# Worked Problems in Binder Design: A Helical Minibinder Against Holo-[acyl-carrier-protein] Synthase

The target is bacterial holo-[acyl-carrier-protein] synthase, the enzyme that attaches the phosphopantetheine arm to acyl carrier protein. The chain used here may be one domain of it.

Target sequence: MQASKQAKSASGALEFEGVEGAVGLGVDIVEIARMKAILKRTPSFKTRVFSEDERAYCDKTAQPAIHYATRFAAKEAVLKALGTGFSQGIGVRDIEVYRNAKGRPLVHLYGRAKEIASEMGVREIPISLSYTHTDAVACAMAITEESVRVKEERVNPLEELSKQFKEARALLDEVPGAPSSQQTPSQQTPAQS

The binder is a helical minibinder of 89 residues.

Starting binder sequence: MSIIKKSIKEFFFKRLLKLLLRRGVDSKKAREFTDYLINNSDPDSFDEVFESFGLEDYVNEDFKELIDAFWKMLKSFMEAVEEIEEKEQ

Predicted starting complex, target first:
């Protein structure tokens, strides 16, 4: 089935993010306490999931679990941005988070993840990492050569609004007591704003 | 604004809106607040922003931190796209 099942357990949050709009976008949230517990209970998790360079960086910080959690969330966010999970032969080690000289977090792709990104025409995968005292959060954006060039073509505004309305309605239907989603989806033109 | 930037804003709009709705915020109020956050370049204080929208009873410090984290990620992505688009010039 897929390795992302275990990753979702580690995060404590279930948010599936597919490719949206003109670019692939993904976000993932990992509870820091859950990562801390996993690292303590199952020390081999650290070596199976993270590269030597990732571990060296995280272990030198004041709070390693925070940085392991952001790296794990980043791997998941990248997979979501590519429109996959850990299926299709993608290993968790295929996505490596590093920092450039200015300290900006970046990703390097290997193996099957690299092949899939190449097949999609991905040119860049910007990521952003953040955390609170309880959660590590990461997002990723898969920018393709097509998305840069095709953005000069006109997007059908009606189809885009209908799509966004359907997606927002689905989100509202997941929230108890959200009255607007239950009443009148009779029009597909309104956008949330 | 480019299609890439629009897609980023729409992505974050949906995620921020979902967070607020899960906290029980009224749908109209949640949209107004989320629209403000997506389009605000530099809020001085999230406490003041939550209060001005009447949201102080819906949020605690953990939630405020999460909203701030999402806003910072949005800002980071918008900057990254600006750099990419400048290279295409």
């Amino acid at each position: 089935m897929q390795a992302s099942k275990q990753a979702k357990s580690a995060s404590g949050a279930l948010e599936f993010e597919g490719v949206e709009g003109a670019v692939g976008l993904g976000v993932d949230i990992v509870e820091i306490a859950r990562m801390k517990a996993i690292l303590k209970r199952t020390p081999s998790f650290k070596t199976r999931v993270f590269s030597e360079d990732e571990r060296a960086y995280c272990d030198k910080t004041a709070q390693p679990a925070i940085h392991y959690a952001t790296r794990f969330a980043a791997k998941e966010a990248v997979l979501k941005a590519l429109g996959t999970g850990f299926s299709q032969g993608i290993g968790v080690r295929d996505i490596e988070v590093y920092r450039n000289a200015k300290g900006r977090p970046l990703v390097h792709l290997y193996g099957r993840a690299k092949e899939i990104a190449s097949e999609m025409g991905v040119r860049e995968i910007p990521i952003s990492l953040s955390y609170t005292h309880t959660d590590a959060v990461a997002c990723a954006m898969a920018i393709t050569e097509e998305s840069v060039r095709v953005k000069e073509e006109r997007v059908n505004p009606l189809e885009e609004l209908s799509k966004q309305f359907k997606e927002a309605r689905a989100l509202l239907d997941e929230v108890p007591g959200a009255p607007s989603s239950q009443q009148t989806p009779s029009q597909q033109t309104p956008a949330q704003s | 604004m480019s299609i890439i930037k629009k897609s980023i804003k729409e992505f974050f709009f949906k995620r921020l809106l979902k967070l607020l709705l899960r906290r029980g915020v009224d749908s109209k109020k949640a949209r107004e607040f989320t629209d403000y956050l997506i389009n605000n370049s530099d809020p001085d204080s999230f406490d003041e922003v939550f209060e001005s929208f009447g949201l102080e009873d819906y949020v605690n410090e953990d939630f405020k931190e999460l909203i701030d984290a999402f806003w910072k990620m949005l800002k980071s992505f918008m900057e990254a796209v600006e750099e990419i688009e400048e290279k295409e010039q």

The site on the target is built largely from β-strands. One runs from about Val23 to Ile29, and others carry Ile127 to Ser130 and Val137 to Ile143. Their exposed side chains are mostly greasy. Around this patch lie loops with polar and charged residues, including target Glu20, Arg123, Glu124, His133 and Glu145. The binder lays two helices on the site: helix 1, near its start, and helix 4, near its end.

Every structure and every verdict on binding below is computed by a prediction model, not measured at the bench.

In each problem, a mutant is compared with the parent, the best design so far. Try to guess the result before reading on.

## 1. I3M and F77I

In the parent, binder Ile3 in helix 1 sits against target Ala22. Binder Phe77 in helix 4 lies deep in the strand patch, touching target Leu25, Pro126, Ile127, Ser128, Cys139, Ala140 and Met141. What happens when Ile3 becomes methionine and Phe77 becomes isoleucine?

Predicted affinity drops sharply, and the parent stays. The binder shifts in its modelled pose. Ile77 keeps target Pro126, Ile127 and Cys139 but loses the rest, while Met3 moves to target Val150. A likely reason is that isoleucine is too small to fill the space of a phenylalanine ring, though the two changes are not separated here.

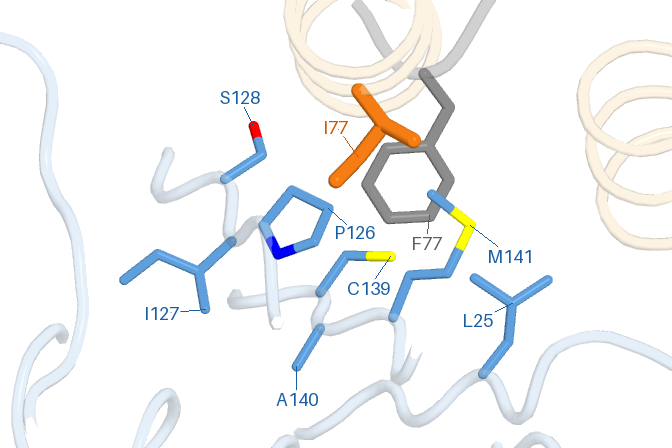
F77I in close-up, with the old side chain gray, the new one orange, and target residues including Leu25, Ile127, Cys139 and Met141 in blue. In every panel, a dashed line is a polar contact in that particular model; only those that persist from model to model count as bonds in the text.

## 2. I4D

Binder Ile4, in helix 1, rests on target Val23. How does the site take an aspartate there?

The mutant is less likely to bind, by the model, and is set aside. Asp4 leaves Val23 and only grazes target Asn156. The pose moves too, and binder Val81 loses its contact with target Met141. Aspartate is short and charged, so it probably cannot replace a greasy contact with valine.

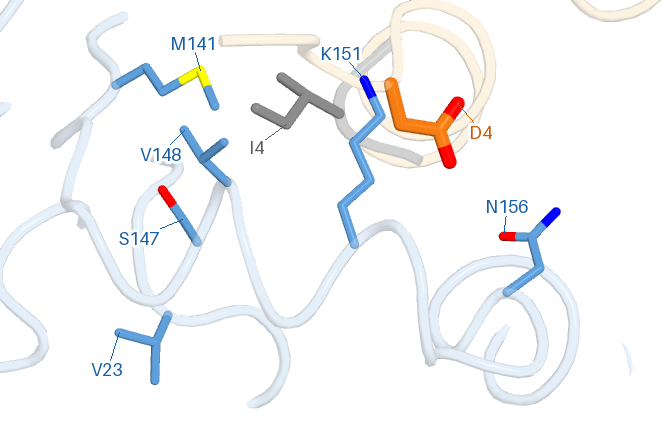
I4D in close-up, with target residues including Val23, Met141, Val148 and Asn156.

## 3. I4R and S27E

The same Ile4, still resting on target Val23, now becomes arginine. At the same time binder Ser27, in helix 2 and without steady contact with the target, becomes glutamate. Does a long, positively charged side chain do any better at position 4?

Predicted affinity increases, and this mutant becomes the new parent. Arg4 forms hydrogen bonds to the backbone of target Gly21 and Thr144 while still lying against Gly21 and Val23. It also comes near target Arg123, a like charge that should be mildly unfavorable. Glu27 touches nothing steadily. The gain plausibly comes from arginine being long enough to combine polar and greasy contacts, but the changes were made together, so the share of each is unproven.

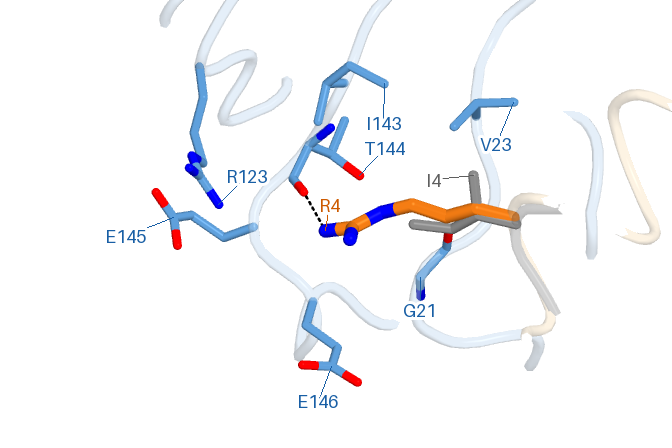
I4R in close-up, the old binder laid onto the new pose, with target residues including Gly21, Val23, Arg123 and Thr144.

## 4. K72T and M73K

Both positions are in helix 4. Binder Lys72 has no steady contact with the target. Binder Met73 lies along target Ser128, Leu129, Ser130, Val137, Ala138 and Cys139. What follows if Lys72 becomes threonine and Met73 becomes lysine?

Computed binding goes down, and the parent is kept. Lys73 gains hydrogen bonds to target Ser128 and Ser130 and keeps most of the old contacts, losing Leu129 and its packing on Ser130. Thr72 still touches nothing steadily. The new hydrogen bonds evidently do not make up the difference; burying a charge on a mostly greasy surface may cost more than they return.

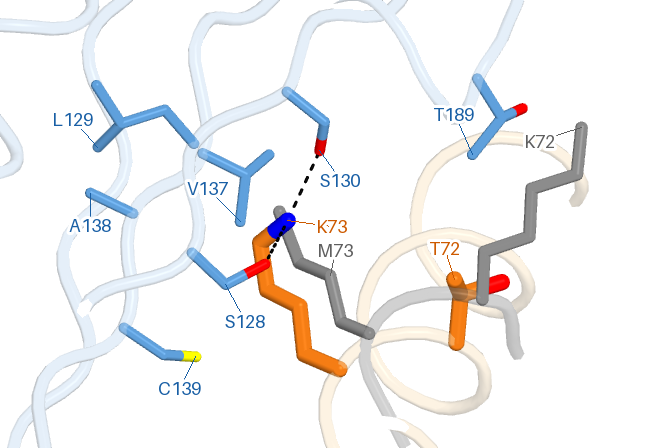
M73K and K72T in close-up, with target residues including Ser128, Ser130, Val137 and Cys139.

## 5. K18R

Binder Lys18 is in helix 1 and, in the current parent, makes no steady contact with the target. Arginine keeps the positive charge. Does the swap matter?

Predicted affinity is essentially unchanged, so the parent stays. Arg18 finds no steady partner either, although the pose shifts somewhat. A like-for-like charge at a position that does not touch the target would be expected to have little effect.

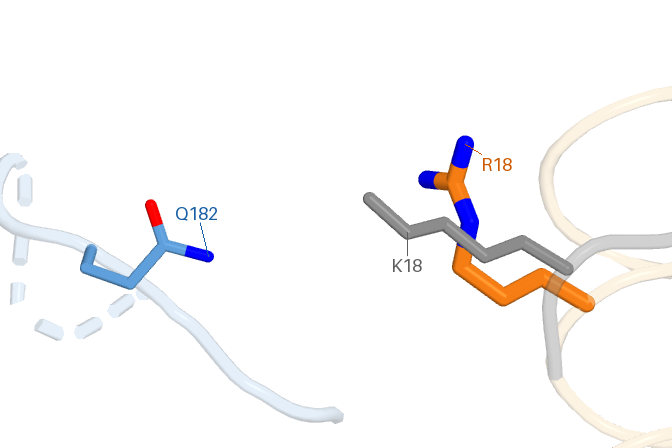
K18R in close-up, with target residue Gln182.

## 6. R4E and F77Y

Binder Arg4 holds the backbone of target Gly21 and Thr144, and binder Phe77 fills its place among target Leu25, Pro126, Ile127, Ser128, Cys139, Ala140 and Met141. Here Arg4 becomes glutamate, reversing its charge, and Phe77 becomes tyrosine, which keeps the ring and adds a hydroxyl. Can the interface absorb both?

The mutant is far less likely to bind, by the model, and is dropped. The prediction settles on no trustworthy placement, so there are no new contacts to read. The reversed charge and the hydroxyl placed among greasy residues are both plausible causes, and nothing here tells them apart.

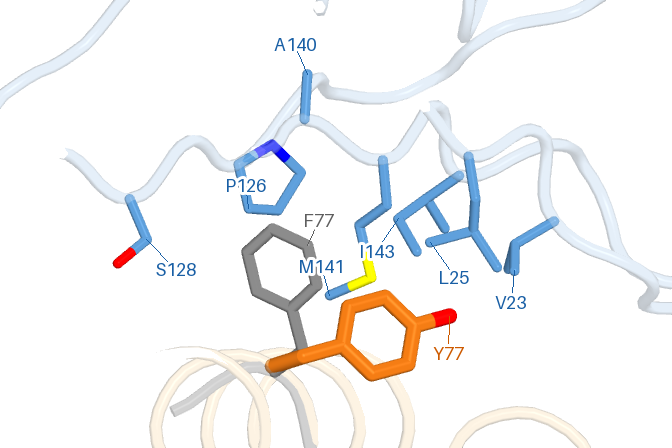
F77Y in close-up, the variant laid onto the earlier design's pose, with target residues including Leu25, Pro126, Ala140 and Met141.

## 7. R15K and L66A

Binder Arg15, in helix 1, lies against target Val27. Binder Leu66, in helix 4, lightly touches target Thr132 and Val137. What do lysine at 15 and alanine at 66 do?

Predicted affinity is lower, and the parent stands. Lys15 loses its steady contact, and Ala66 brushes only Thr132. The pose shifts, so that binder Phe70 loses target Val27 and Met73 loses Leu129, even as Arg4 picks up Met141 and Ile143. Trimming Leu66 removes greasy bulk, which may contribute, but the pair cannot be split.

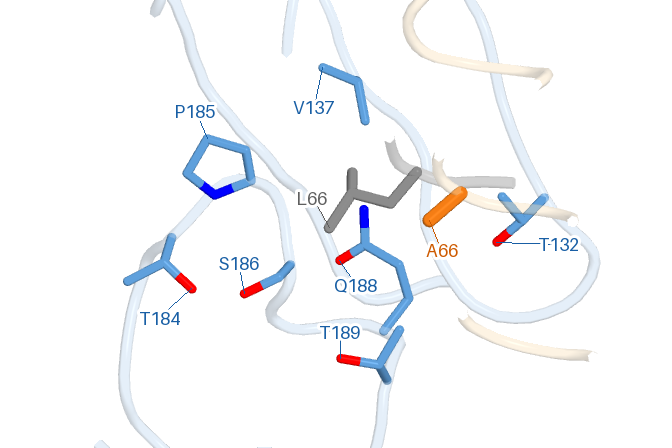
L66A in close-up, with target residues including Thr132, Val137 and Pro185.

## 8. I8L and F12Y

Both residues are in helix 1. Binder Ile8 sits against target Leu25 and Met141, and binder Phe12 against target Cys139. Leucine is close to isoleucine in size, and tyrosine is phenylalanine plus a hydroxyl. Are such conservative changes safe?

Computed binding falls steeply, and neither change is carried forward. Leu8 keeps both of its contacts. Tyr12 barely reaches Cys139, and binder Phe77 loses target Leu25. The added hydroxyl may sit poorly in a greasy setting, but these modest contact losses do not fully explain so large a fall.

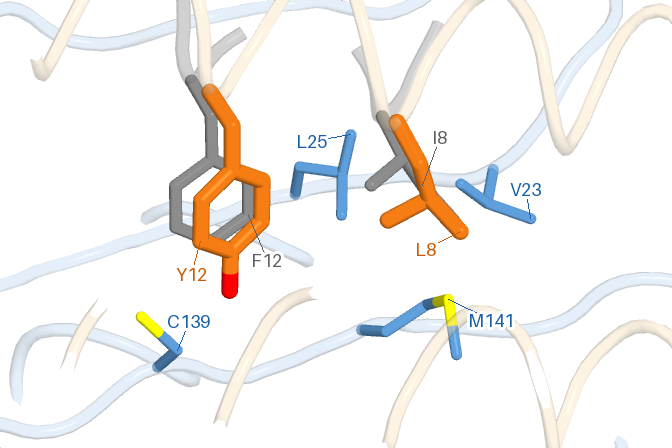
I8L and F12Y in close-up, with target residues Val23, Leu25, Cys139 and Met141.

## 9. F70W and F77M

Binder Phe70, in helix 4, packs against target Val27 and Val137. One helical turn and a little more away from Met73, Phe77 holds its usual place on the strands. What if Phe70 becomes the larger tryptophan and Phe77 the flexible methionine?

The mutant is less likely to bind, by the model, and the parent remains. Trp70 merely skims Val27. Met77 keeps target Pro126, Ile127, Ser128, Cys139 and Ala140 but loses Leu25 and Met141. The pose shifts, and binder Ile8 and Val81 each lose a contact as well. Tryptophan may be too bulky for the space at 70, though the change at 77 could be equally to blame.

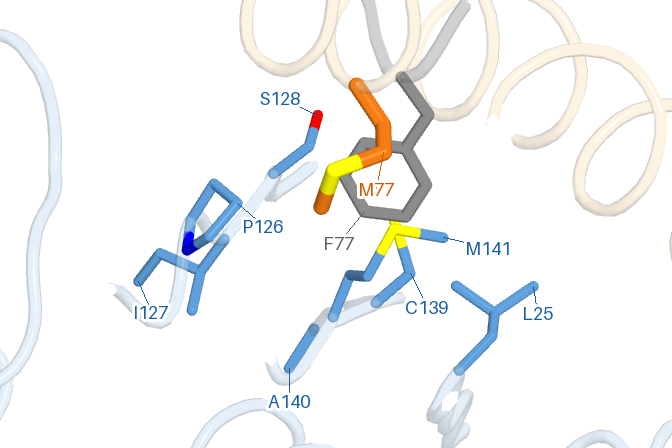
F77M in close-up, with target residues including Leu25, Ile127, Cys139 and Met141.

## 10. I84F

Binder Ile84, late in helix 4, touches target Ile143 near the edge of the strand patch. Does a phenylalanine fit there?

Predicted affinity increases, and I84F joins the parent. Phe84 keeps Ile143 and also reaches target Arg123 and Glu124. Binder Asp62 gains a hydrogen bond to target Thr134, while binder Glu88 gives up its salt bridge with Arg123. As this is a single change, the gain belongs to it, probably because the larger ring covers more of the surface.

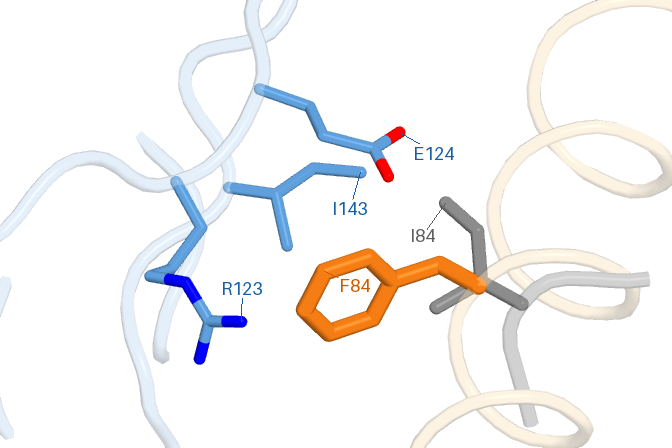
I84F in close-up, with target residues Arg123, Glu124 and Ile143.

## 11. A69V

Binder Ala69, in helix 4, lightly touches target Ser130. Is there room for valine?

Binding is predicted to stay about the same, so the parent is retained. Val69 does settle against target Ser130 and Val137. Elsewhere, however, Arg4 loses Ala22 and Asp62 loses Thr134. The local gain is probably offset by these losses.

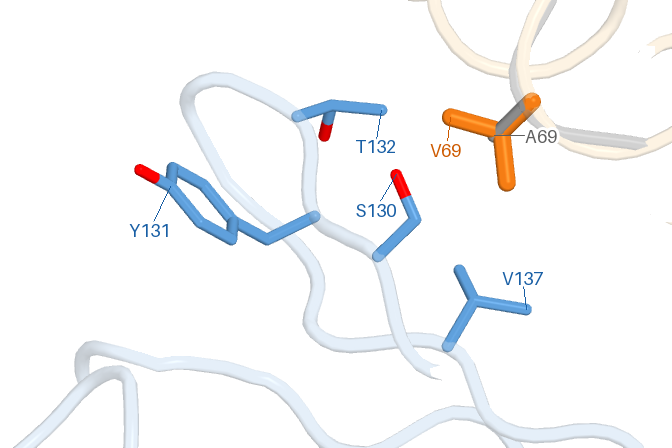
A69V in close-up, with target residues Ser130, Tyr131, Thr132 and Val137.

## 12. F11H

Binder Phe11, in helix 1, covers target Leu25, Gly26 and Val27. Histidine also has a ring, but a smaller and more polar one. Is it an adequate stand-in?

Predicted affinity decreases greatly, and the parent stays. His11 keeps only Leu25. The pose shifts, and Arg4 loses both Ala22 and Val23. This change stands alone, so the loss is its own; a polar ring is likely a poor match for this greasy stretch of strand.

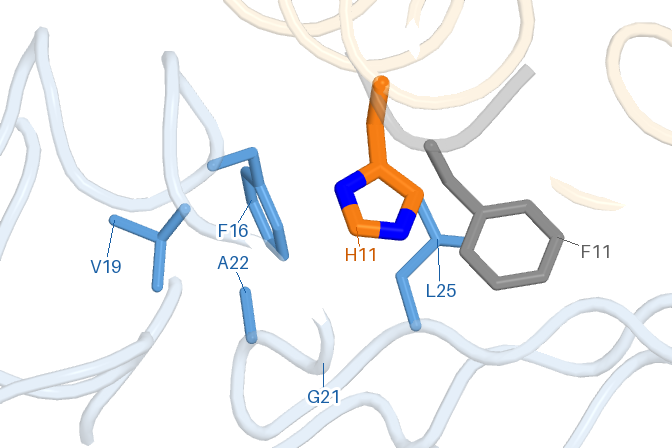
F11H in close-up, the old binder laid onto the new pose, with target residues including Gly21, Ala22 and Leu25.

## 13. E65N

Binder Glu65, in helix 4, rests on target Thr132 and His133 and hydrogen-bonds to His133, both to its backbone and to its side chain. Asparagine is shorter and uncharged. What is the cost?

There is next to none: the model ranks the mutant level with the parent, which is kept. Asn65 touches only Thr132 and loses the hydrogen bonds. Meanwhile binder Asp62 moves onto His133 and Leu66 onto target Ile29, which may compensate.

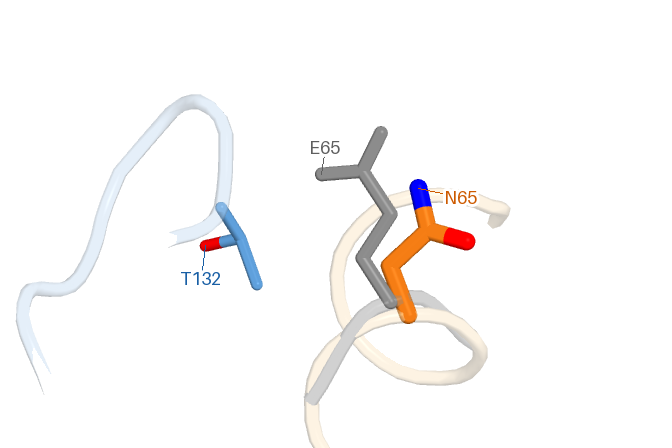
E65N in close-up, the old binder laid onto the new pose, with target residue Thr132.

## 14. F12N and E65A

Binder Phe12 sits on target Cys139, and binder Glu65 holds target Thr132 and His133. Now Phe12 becomes asparagine and Glu65 becomes alanine. Does the interface survive?

Computed binding goes down by a wide margin, and the parent is unchanged. The model offers no reliable pose, so the contacts cannot explain the fall. Replacing a greasy ring with a small polar group at 12 is a reasonable suspect, but E65A is not tested alone.

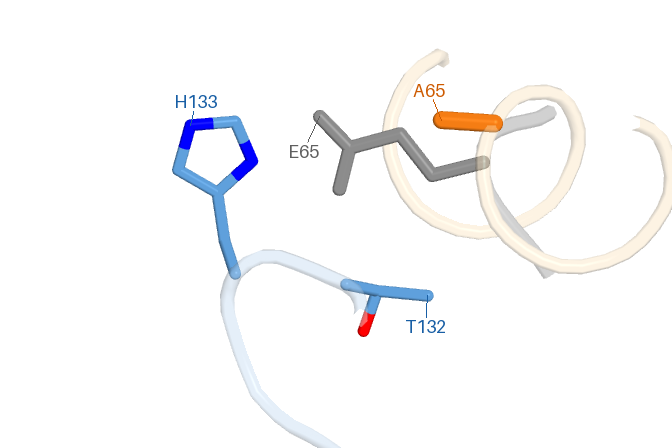
E65A in close-up, the variant laid onto the earlier design's pose, with target residues Thr132 and His133.

## 15. I3E and R31K

Binder Ile3, at the start of helix 1, lies against target Gly21. Binder Arg31, in helix 2, has no steady contact. How much do glutamate at 3 and lysine at 31 change?

Predicted affinity holds steady, and the parent is kept. Glu3 just grazes Gly21, and Lys31 still touches nothing steadily. Position 3 is probably at the margin of the interface, where a lost contact costs little.

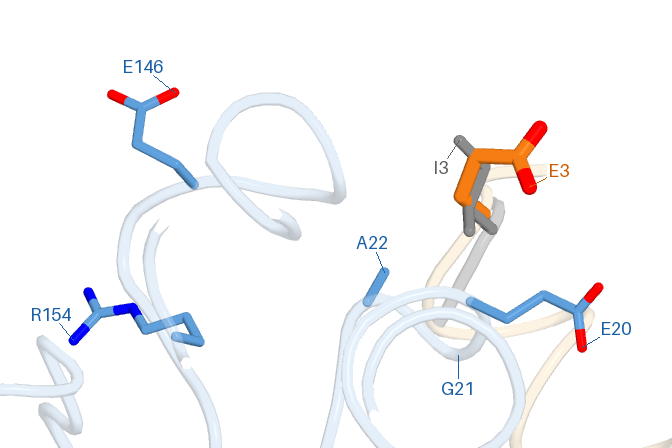
I3E in close-up, with target residues including Glu20, Gly21, Ala22 and Arg154.

## The final design

The best design is the parent from problem 10, which carries I4R, S27E and I84F. It is predicted to bind better than the starting design.

Final binder sequence: MSIRKKSIKEFFFKRLLKLLLRRGVDEKKAREFTDYLINNSDPDSFDEVFESFGLEDYVNEDFKELIDAFWKMLKSFMEAVEEFEEKEQ

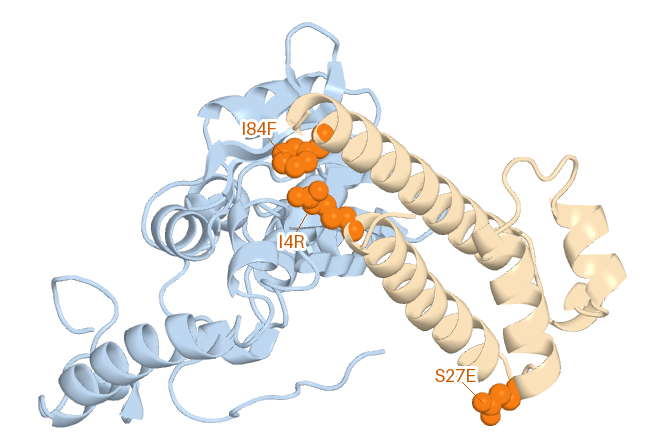
The whole final complex, with the target pale blue, the binder pale orange, and the side chains that differ from the start shown as orange spheres.

## What this target wants from a binder

The predictions favor a greasy core that fits the strands closely. Binder position 11 wants phenylalanine, since histidine alone costs a great deal. Position 77 also appears to want phenylalanine: isoleucine, methionine and tyrosine all appear in weaker mutants, though always beside another change. Phenylalanine at 12 and 70 and methionine at 73 look worth keeping, with the same caution about paired changes.

At the rim, longer or larger side chains can help. Arginine at 4 can reach the backbone of target Gly21 and Thr144 while resting on Val23, whereas aspartate there is unfavorable. Phenylalanine at 84 is the clearest single gain, spreading over target Arg123, Glu124 and Ile143.

Other positions are forgiving. K18R, A69V and E65N each leave the prediction about level, as does I3E alongside R31K. What to avoid is putting polar or charged groups into the strand-facing core, or shrinking its large side chains: new hydrogen bonds, as with lysine at 73, do not necessarily repay the loss.